The target was Protein required for attachment to host cells, from Bacteroidota.

Here is its sequence: MKTEKKLGIWMDHSTANLMEFTSDPIDIKPIESAFNHDPKADASGGSENEMHNKEQHNEAGYYKKLGTIIKEYNEVVLFGPTNAKVELFNLLKADHAYAGIKFEIMPSDKMTDNQQHAFVRAHFSRNQL

And here is the starting antibody Fv, numbered sequentially along each chain: VH: QVQLQESGPGLVKPSETLSLTCTVSGFSVGDDYWHWVRQAPGKGLEWLGVIFSDGDKDYNTPFTSRLTISVDTSKNQFSLKLSSVTAADTAVYYCARSDNTALDHWGQGTLVTVSS VL: EIVLTQSPDFQSVTPKEKVTITCRASQSIFKALHWYQQKPDQSPKLLIKHASTLESGIPSRFSGSGSGTDFTLTINSLEAEDAATYYCQQVLIEPKTFGQGTKLEIK

The predicted pose of the binder on its target:
Amino acid sequence: MKTEKKLGIWMDHSTANLMEFTSDPIDIKPIESAFNHDPKADASGGSENEMHNKEQHNEAGYYKKLGTIIKEYNEVVLFGPTNAKVELFNLLKADHAYAGIKFEIMPSDKMTDNQQHAFVRAHFSRNQL
Amino acid sequence: QVQLQESGPGLVKPSETLSLTCTVSGFSVGDDYWHWVRQAPGKGLEWLGVIFSDGDKDYNTPFTSRLTISVDTSKNQFSLKLSSVTAADTAVYYCARSDNTALDHWGQGTLVTVSS
Amino acid sequence: EIVLTQSPDFQSVTPKEKVTITCRASQSIFKALHWYQQKPDQSPKLLIKHASTLESGIPSRFSGSGSGTDFTLTINSLEAEDAATYYCQQVLIEPKTFGQGTKLEIK
């Protein structure tokens, strides 16, 4: 029997909460519960072009880190209040390395951690039955 | 069963503050997501904002400086205040509950007219 | 901000006919779209969730389809009580914008 690896990611432009769904028992296992991205944290003095390039690189680094984890999964649901989920999806969709992964982009209200876990649990539990 | 009912003054003078209350029965305001939506006469629906169960809130961009949404769990109510109103704020105001982003329960709406 | 454009703005319809209303988003919203019905002098009523899921208690003659940018609300065999204004709403990102509405009237 094949084990399908399923991941829920609640995210905005600064933070991502990664939640692995397990089916035996049905549960949510948090993994790297938050990525923090501060576009100004790695900025250093320099020209405007140099600063702009570093800011773009930091956002790309944030999405690249998420992509590295996502590669290990068969199904991924992205949700959250900002356009970050769509930006990530579009970046990964353009890369053949992710062609075998089933992505779903889901609307979300603002959510507490408990609500995020419940969302992921409900989402993947419905798909298993 | 969940029921929502808007209340407040039906007439507000320009530059004053529009204040409405939504009274909720059949559910606790502390357990869910509560929205305000308005509809100018003869026009479509306009989403104003939401307050979450923990008190967090988001407002539609044009209203961020004028809109306040709050919750009073002791009265099982949530409220709207819209400051510095003009005639453009004349509308029917609805409170609503969402479940998984869908507005599945609505109040009956209350007309608020902004006029001198 | 995501703009939703409905078509048509208005349609005069005959009972028992099939009616199709469209909603087009200015960018992909995947399946993050809901449909509402509003009868004259009434509050909006949820019909369809997440593009295609029928809300409990809504007659099965209503259905929704689509994903991405193009969405359709269908009424199979229109009833007289279906005369109303219909709104789509995107819920992918804030602000949760509505379409301008489609008014159906009975001939």
């Amino acid at each position: 029997m094949k084990t399908e690896k399923k991941l829920g990611i609640w995210m905005d432009h600064s933070t991502a909460n990664l939640m692995e769904f397990t089916s035996d028992p049905i549960d949510i296992k948090p993994i790297e519960s938050a990525f923090n991205h501060d576009p100004k944290a790695d900025a250093s003095g320099g020209s405007e072009n140099e600063m702009h390039n570093k800011e773009q690189h930091n956002e790309a680094g944030y999405y690249k880190k998420l992509g590295t984890i996502i590669k290990e999964y068969n199904e991924v649901v992205l949700f959250g209040p900002t356009n970050a989920k769509v930006e990530l999806f579009n970046l990964l969709k353009a890369d053949h390395a992710y062609a075998g992964i089933k992505f779903e982009i889901m609307p979300s209200d603002k959510m507490t951690d408990n609500q995020q876990h419940a969302f992921v649990r409900a989402h993947f539990s419905r798909n298993q039955l | 069963q969940v029921q929502l009912q808007e209340s407040g003054p039906g007439l507000v003078k320009p530059s004053e503050t529009l204040s409405l209350t939504c009274t909720v029965s059949g559910f606790s305001v502390g357990d869910d997501y509560w929205h305000w939506v308005r509809q100018a006469p003869g026009k479509g629906l306009e989403w104003l904002g939401v307050i979450f169960s923990d008190g967090d809130k988001d407002y539609n961009t044009p209203f961020t400086s004028r809109l306040t949404i709050s919750v009073d769990t002791s009265k099982n109510q949530f409220s709207l205040k819209l400051s510095s109103v003009t005639a453009a704020d004349t509308a029917v105001y609805y409170c609503a509950r969402s479940d998984n982003t869908a507005l599945d329960h609505w109040g009956q709406g209350t007309l608020v007219t902004v006029s001198s | 901000e995501i703009v939703l454009t409905q078509s048509p703005d208005f349609q005069s319809v005959t009972p028992k006919e099939k009616v199709t209303i469209t909603c087009r988003a200015s960018q992909s919203i995947f399946k993050a779209l809901h449909w509402y019905q509003q009868k004259p002098d009434q509050s909006p009523k949820l019909l369809i969730k997440h593009a295609s899921t029928l809300e409990s208690g809504i007659p099965s003659r209503f259905s929704g389809s689509g994903s991405g940018t193009d969405f359709t609300l269908t009424i199979n065999s229109l009833e007289a009580e279906d005369a109303a204004t219909y709104y789509c709403q995107q819920v992918l990102i804030e602000p949760k914008t509505f379409g301008q509405g489609t008014k159906l009237e009975i001939k």

Every structure and binding outcome I describe was predicted by computer, and none was measured.

The first design combined heavy S53G with light L92S. The predicted verdict on binding: much worse than the start. Light Leu92, in CDR-L3, had rested against the target's Val86, while heavy Ser53 had no lasting contact. After the edits, the antibody could not be placed with confidence. Serine is too small and polar to cover a valine as leucine does, which may explain the loss, though the glycine could also have loosened CDR-H2.

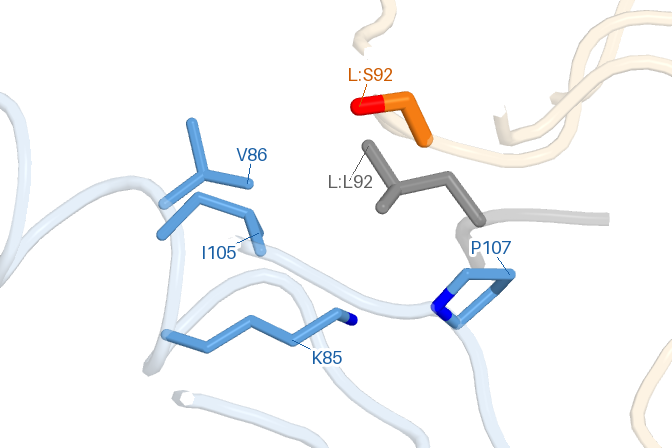
Light L92S beside target Lys85, Val86, Ile105 and Pro107, with the old side chain gray, the new one orange and target residues blue. Here and below, any dashes link polar atoms that lie close in one sampled model; the text goes by what most predictions agree on, which may be fewer bonds.

With heavy F52D/D58Y and light F30I, predicted binding fell far below that of the start. Heavy Phe52 had lain against target Lys110, and light Phe30 against target Phe89 and Ile105; heavy Asp58 had no regular partner. No reliable arrangement emerged for the variant. Aspartate might seem a natural match for lysine, but lysine also has a long hydrocarbon stem, and giving up both aromatic rings probably cost useful packing.

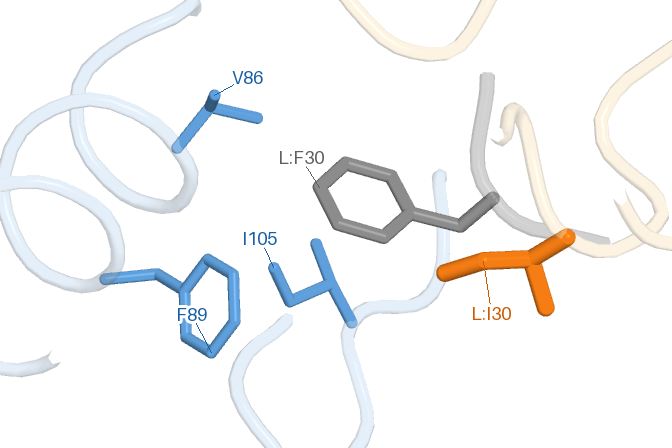
Light F30I beside target Val86, Phe89 and Ile105.

In the presence of heavy T101G and light L92R/I93V, modelled binding appeared greatly diminished. Heavy Thr101, in CDR-H3, had packed against target Pro107 and Ser108, light Leu92 had covered target Val86, and light Ile93 had grazed target Asn83. The new complex was too uncertain to read. Removing the threonine side chain and putting a charge beside a valine were both plausible costs.

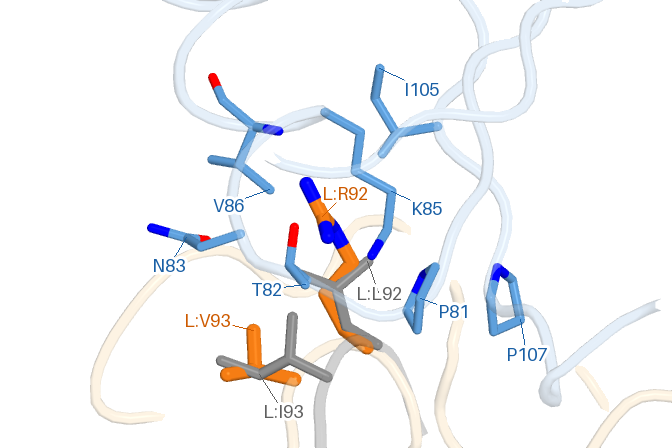
Light L92R/I93V, laid onto the earlier design's pose, near target Asn83, Lys85 and Val86.

Next came heavy Y33N/D56I, and the computed verdict was about steady, so the start remained the best design so far. Heavy Tyr33 had reached target Asp109 and Lys110, whereas asparagine kept only Asp109. Heavy position 56 skimmed target Lys110 with either side chain, and light Ile93 settled against target Asn83. The tyrosine ring therefore seemed dispensable, at least in this combination.

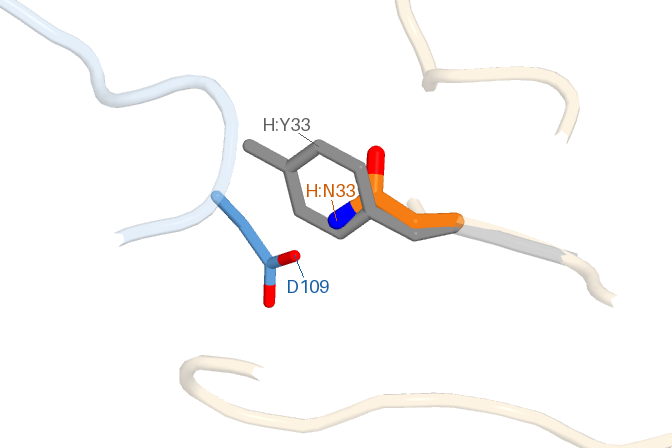
Heavy Y33N beside target Asp109, with the old binder laid onto the new pose.

The design with heavy Y33H and light L92W/K96H was predicted to underperform the start by a wide margin. It had no dependable binding position, so the old contacts of heavy Tyr33 with target Asp109 and Lys110, and of light Leu92 with target Val86, could not be followed. Light Lys96 had made no consistent contact. Tryptophan is hydrophobic but may have been too bulky for the leucine's place; either histidine could also have contributed.

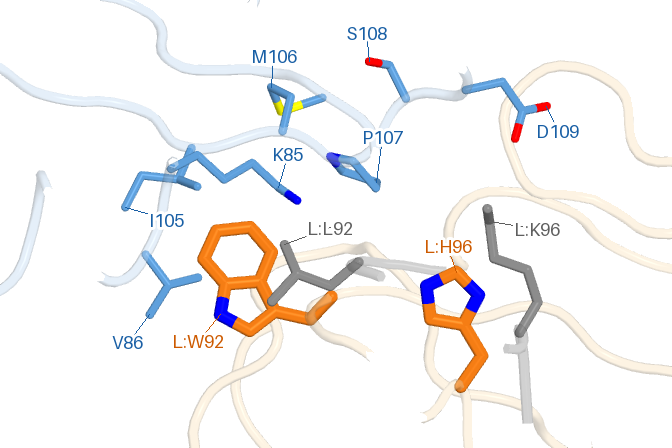
Light L92W/K96H near target Lys85, Val86 and the stretch from Ile105 to Asp109.

With heavy N100F and light F30L present, computed binding appeared sharply reduced. Heavy Asn100 had only brushed target Pro107 and Phe119, while light Phe30 had leaned on target Phe89 and Ile105. The variant could not be positioned reliably. Perhaps the new ring crowded CDR-H3, or leucine could not stand in for a flat aromatic face in CDR-L1.

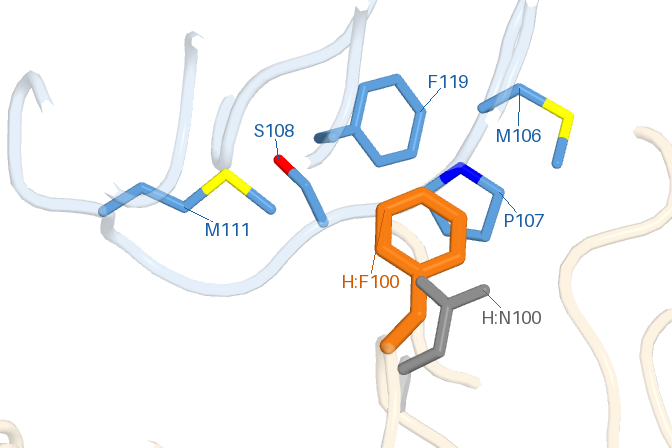
Heavy N100F near target Pro107, Met111 and Phe119.

For heavy D32A/Y33S/D58H, the predicted verdict was greatly improved binding. Heavy position 32 stayed without a steady partner, and heavy Ser33 only grazed target Asp109, giving up the tyrosine's packing there and on target Lys110. Meanwhile heavy His58 just reached target Pro81 and Thr82, and heavy Asp56 now packed against target Lys110.

My reading is that a smaller residue at heavy 33 may have let CDR-H2 settle closer, and that shedding negative charge may have eased the approach to target Asp109. The edits came together, so none could take the credit alone. All three were carried forward in the new best design so far.

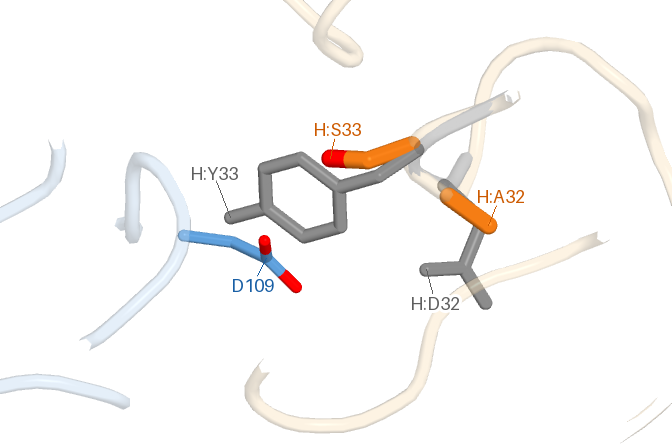
Heavy D32A/Y33S with target Asp109, the old binder laid onto the new pose.

Built on that, the heavy F52Y/H58D/T101G design underperformed the best design so far in predicted binding. Tyrosine at heavy 52 preserved the phenylalanine's packing on target Asp109 and Lys110. Returning heavy 58 to aspartate, however, removed the slight contact with target Pro81 and Thr82. Heavy Thr101 had packed against target Pro107 and Ser108 and made a backbone hydrogen bond to target Asp109; glycine kept only a faint touch on that aspartate. Those losses seemed likelier causes than the added hydroxyl.

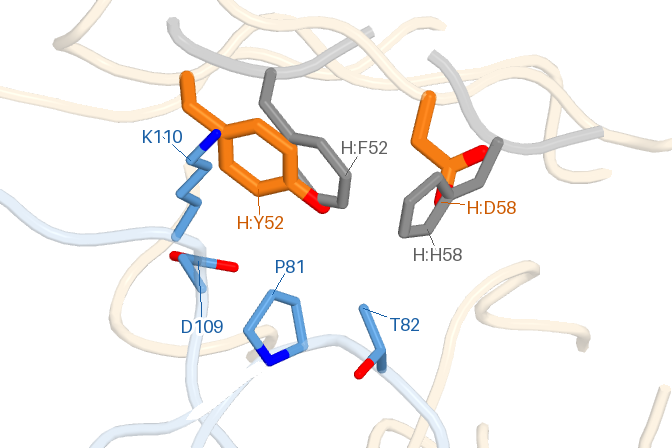
Heavy F52Y/H58D beside target Pro81, Thr82, Asp109 and Lys110.

In the presence of heavy S33T/D54S and light L92D, modelled binding appeared far weaker. Heavy Ser33 had lightly touched target Asp109, heavy Asp54 had packed and formed a salt bridge with target Lys110, and light Leu92 had covered target Val86. No trustworthy complex resulted. The edits removed a charge that had a partner and added one beside a hydrophobic side chain, and either could have been costly.

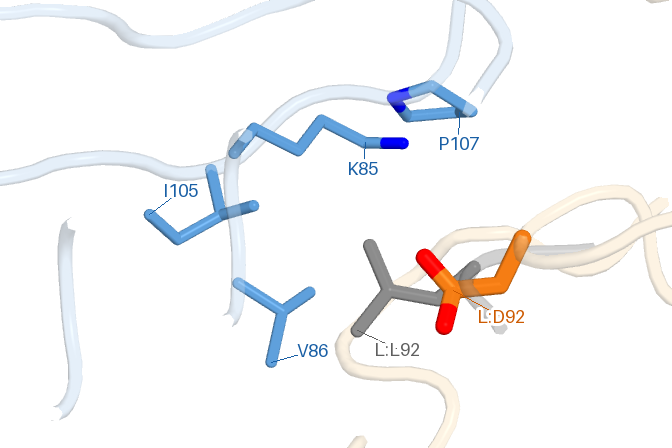
Light L92D beside target Lys85, Val86, Ile105 and Pro107.

Then came heavy K57T with light E55H. The computed verdict on binding: improved. Neither position, one in CDR-H2 and the other in CDR-L2, touched the target consistently before or after, so the contacts did not explain the gain. An indirect effect on loop shape or charge was possible. Both edits were kept, and this became the best design so far.

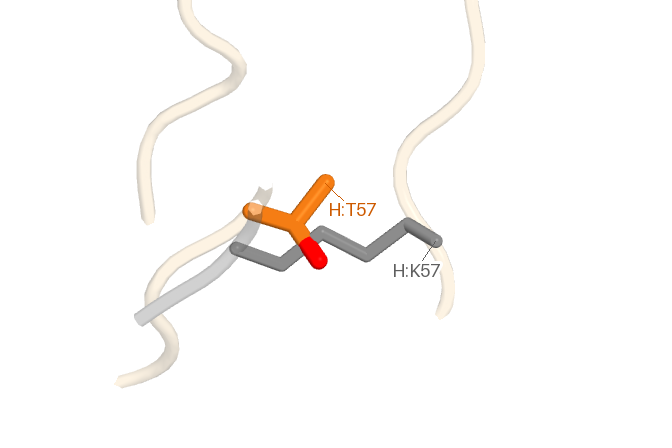
Heavy K57T, with no target residue close enough to be drawn.

The heavy F52N/S98A/N100L design was predicted to bind less well than that new best. Heavy Asn52 kept target Lys110 but lost the ring's packing on target Asp109, and heavy Ala98 lost the serine's hydrogen bond to that aspartate. Heavy Leu100 packed against target Phe119, where asparagine had made only glancing contacts.

The antibody also shifted. Heavy Ser33 packed against target Asp109, and heavy His35 and Ser53 formed hydrogen bonds to target Asp109 and Gln115, respectively. But light Ile93 lost its packing on target Val86, and light Glu94 its backbone hydrogen bond to target Asn83. Apparently the new contacts did not repay what was lost.

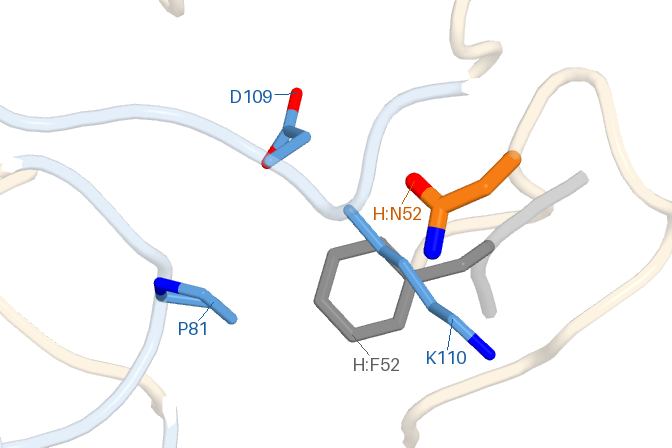
Heavy F52N beside target Pro81, Asp109 and Lys110.

With heavy S33H and light I93H/E94Y in place, predicted binding appeared greatly diminished. Heavy His33 sat more firmly against target Asp109 than serine had, and heavy Asp54 gained packing on target Lys110. In CDR-L3, though, light His93 kept target Val86 but lost target Asn83. Light Tyr94 merely grazed target Pro81, with the backbone hydrogen bond to target Asn83 gone, and light Leu92 lost its own to target Lys85. Side chains can influence where a backbone lies, and these rings may have pushed the loop out of register.

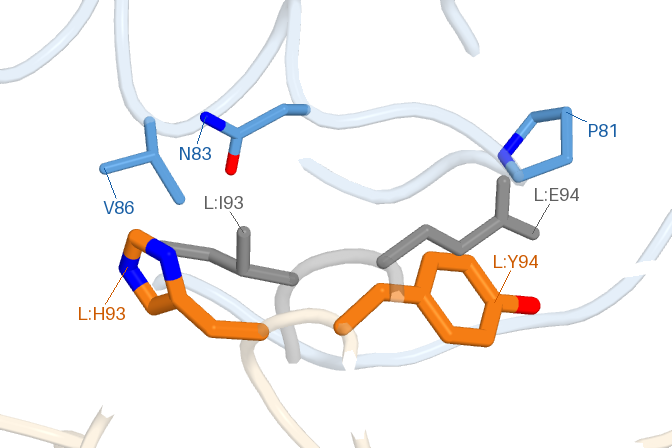
Light I93H/E94Y beside target Pro81, Asn83 and Val86.

For light F30M/E94Y, the modelled verdict was much worse binding. Methionine at light 30 still reached target Phe89 and Ile105, as phenylalanine had, and heavy Asp54 gained packing on target Lys110. Light Tyr94 again traded the backbone hydrogen bond to target Asn83 for a slight touch on target Pro81. The repetition cast suspicion on E94Y, although a flexible methionine may also have been a poor substitute for the ring.

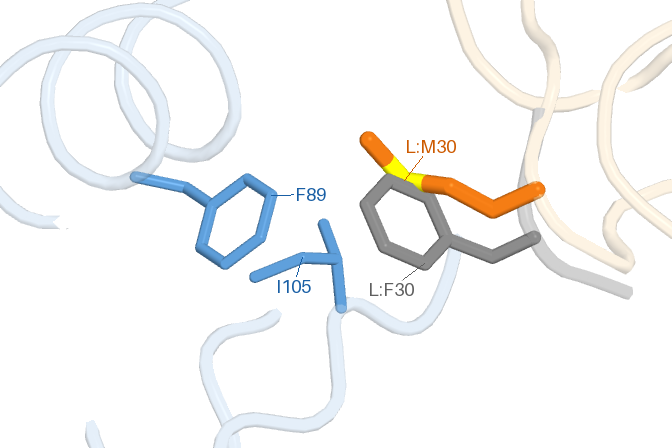
Light F30M beside target Phe89 and Ile105.

The design carrying heavy H58N and light V91T/I93L trailed the best design so far in computed binding. Heavy His58 had by now been resting on target Pro81, and asparagine lost that contact. Light Val91 had packed against target Pro107, which the similarly sized but more polar threonine hardly touched. Light Leu93 retained the isoleucine's contacts with target Asn83 and Val86. Poorer coverage of the nonpolar proline rings was a reasonable explanation.

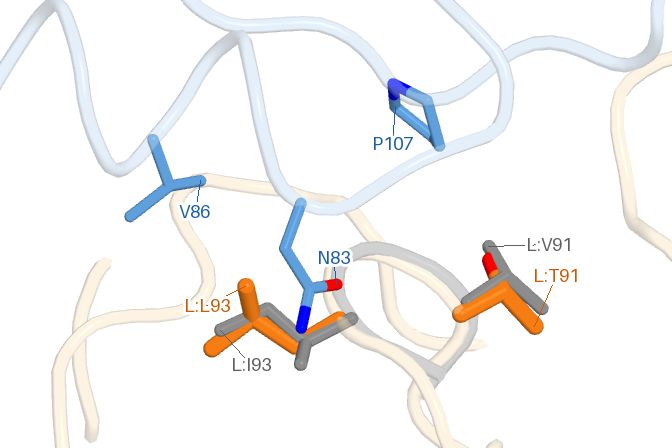
Light V91T/I93L beside target Asn83, Val86 and Pro107.

In the presence of heavy D56A/H58L and light K96N, predicted binding appeared severely reduced. Heavy Asp56 had both packed against target Lys110 and formed a salt bridge with it, whereas alanine scarcely reached it. Heavy Leu58 only skimmed target Pro81, where histidine had packed, and light Asn96 lost the lysine's faint contact with that proline. Heavy Asp54 gained packing on target Lys110, apparently too little to offset the missing charge pair and the looser fit.

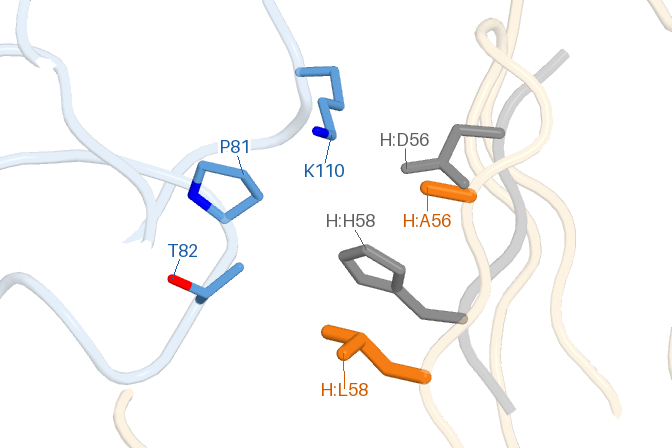
Heavy D56A/H58L beside target Pro81, Thr82 and Lys110.

Heavy T101N came with light V91W, and the computed verdict was far worse binding. Heavy Asn101 only brushed target Pro107 and Phe119, without the threonine's packing or its backbone hydrogen bond to target Asp109. Light Trp91 still met target Pro107, as valine had. Farther away, heavy Asp56 lost its packing on target Lys110, and light Glu94 its hydrogen bond to target Asn83. Extra bulk around the proline may have disturbed the seating of both chains.

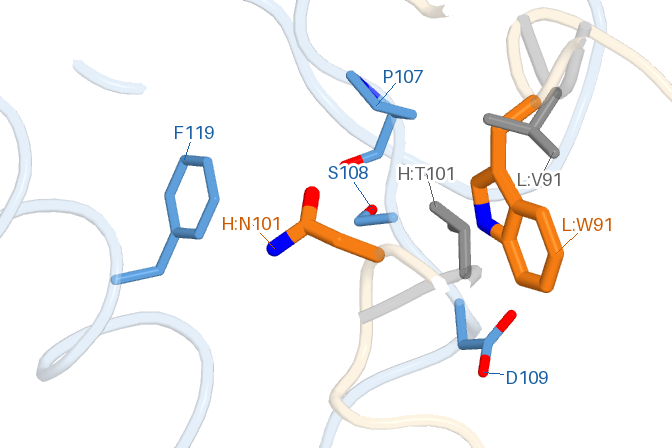
Heavy T101N and light V91W near target Pro107, Ser108, Asp109 and Phe119.

The light A51S/V91I/I93L design was predicted to underperform the best design so far. Light 51 had no steady contact in either form, light Ile91 kept target Pro107, and light Leu93 kept target Asn83 and Val86. The edited residues' own contacts thus offered no explanation. Elsewhere, heavy Phe52 lost its packing on target Asp109 while heavy Asp54 gained some on target Lys110, suggesting that even conservative changes of shape could be felt across the interface.

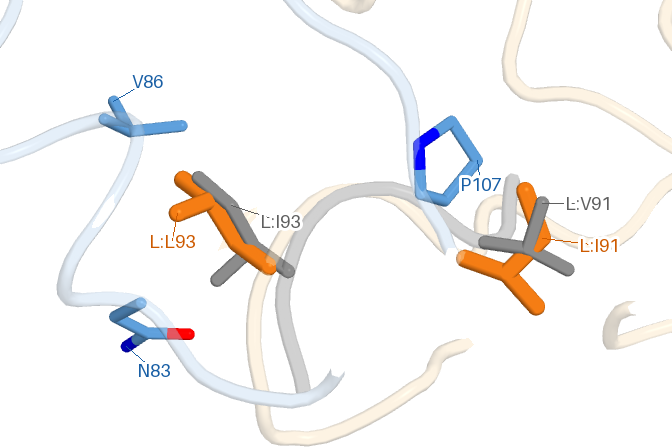
Light V91I/I93L beside target Asn83, Val86 and Pro107.

So the best design overall was the tenth, carrying heavy D32A/Y33S/K57T/D58H and light E55H. It was predicted to bind far better than the start, with an interface modelled at moderate confidence.

Here is its sequence: VH: QVQLQESGPGLVKPSETLSLTCTVSGFSVGDASWHWVRQAPGKGLEWLGVIFSDGDTHYNTPFTSRLTISVDTSKNQFSLKLSSVTAADTAVYYCARSDNTALDHWGQGTLVTVSS VL: EIVLTQSPDFQSVTPKEKVTITCRASQSIFKALHWYQQKPDQSPKLLIKHASTLHSGIPSRFSGSGSGTDFTLTINSLEAEDAATYYCQQVLIEPKTFGQGTKLEIK

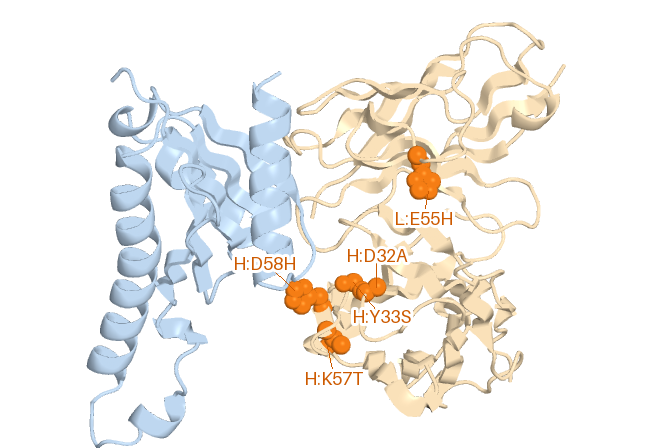
The whole final complex, with the target pale blue, the binder pale orange and side chains that differ from the start as orange spheres.

What, then, does this target want, bearing in mind that no edit was tried alone? Around target Asp109 and Lys110, the predictions favored an aromatic ring at heavy 52, aspartates at heavy 54 and 56 to pair with the lysine, and heavy Ser98 and the backbone of heavy Thr101 to hydrogen bond with the aspartate. They favored a small residue at heavy 33 together with histidine at heavy 58, which rested on target Pro81. Target Pro107 suited compact neighbors: heavy Thr101, light Ala32 and light Val91.

On the light chain, they also favored Phe30 against target Phe89 and Ile105, and the aliphatic light Leu92 and Ile93 over target Val86, with the backbones of light Leu92 and Glu94 bonded to target Lys85 and Asn83. They argued against combinations that replaced light Leu92 or either contacting phenylalanine, removed an acidic partner of target Lys110, changed the fit around target Pro107, or put bulky rings into CDR-L3.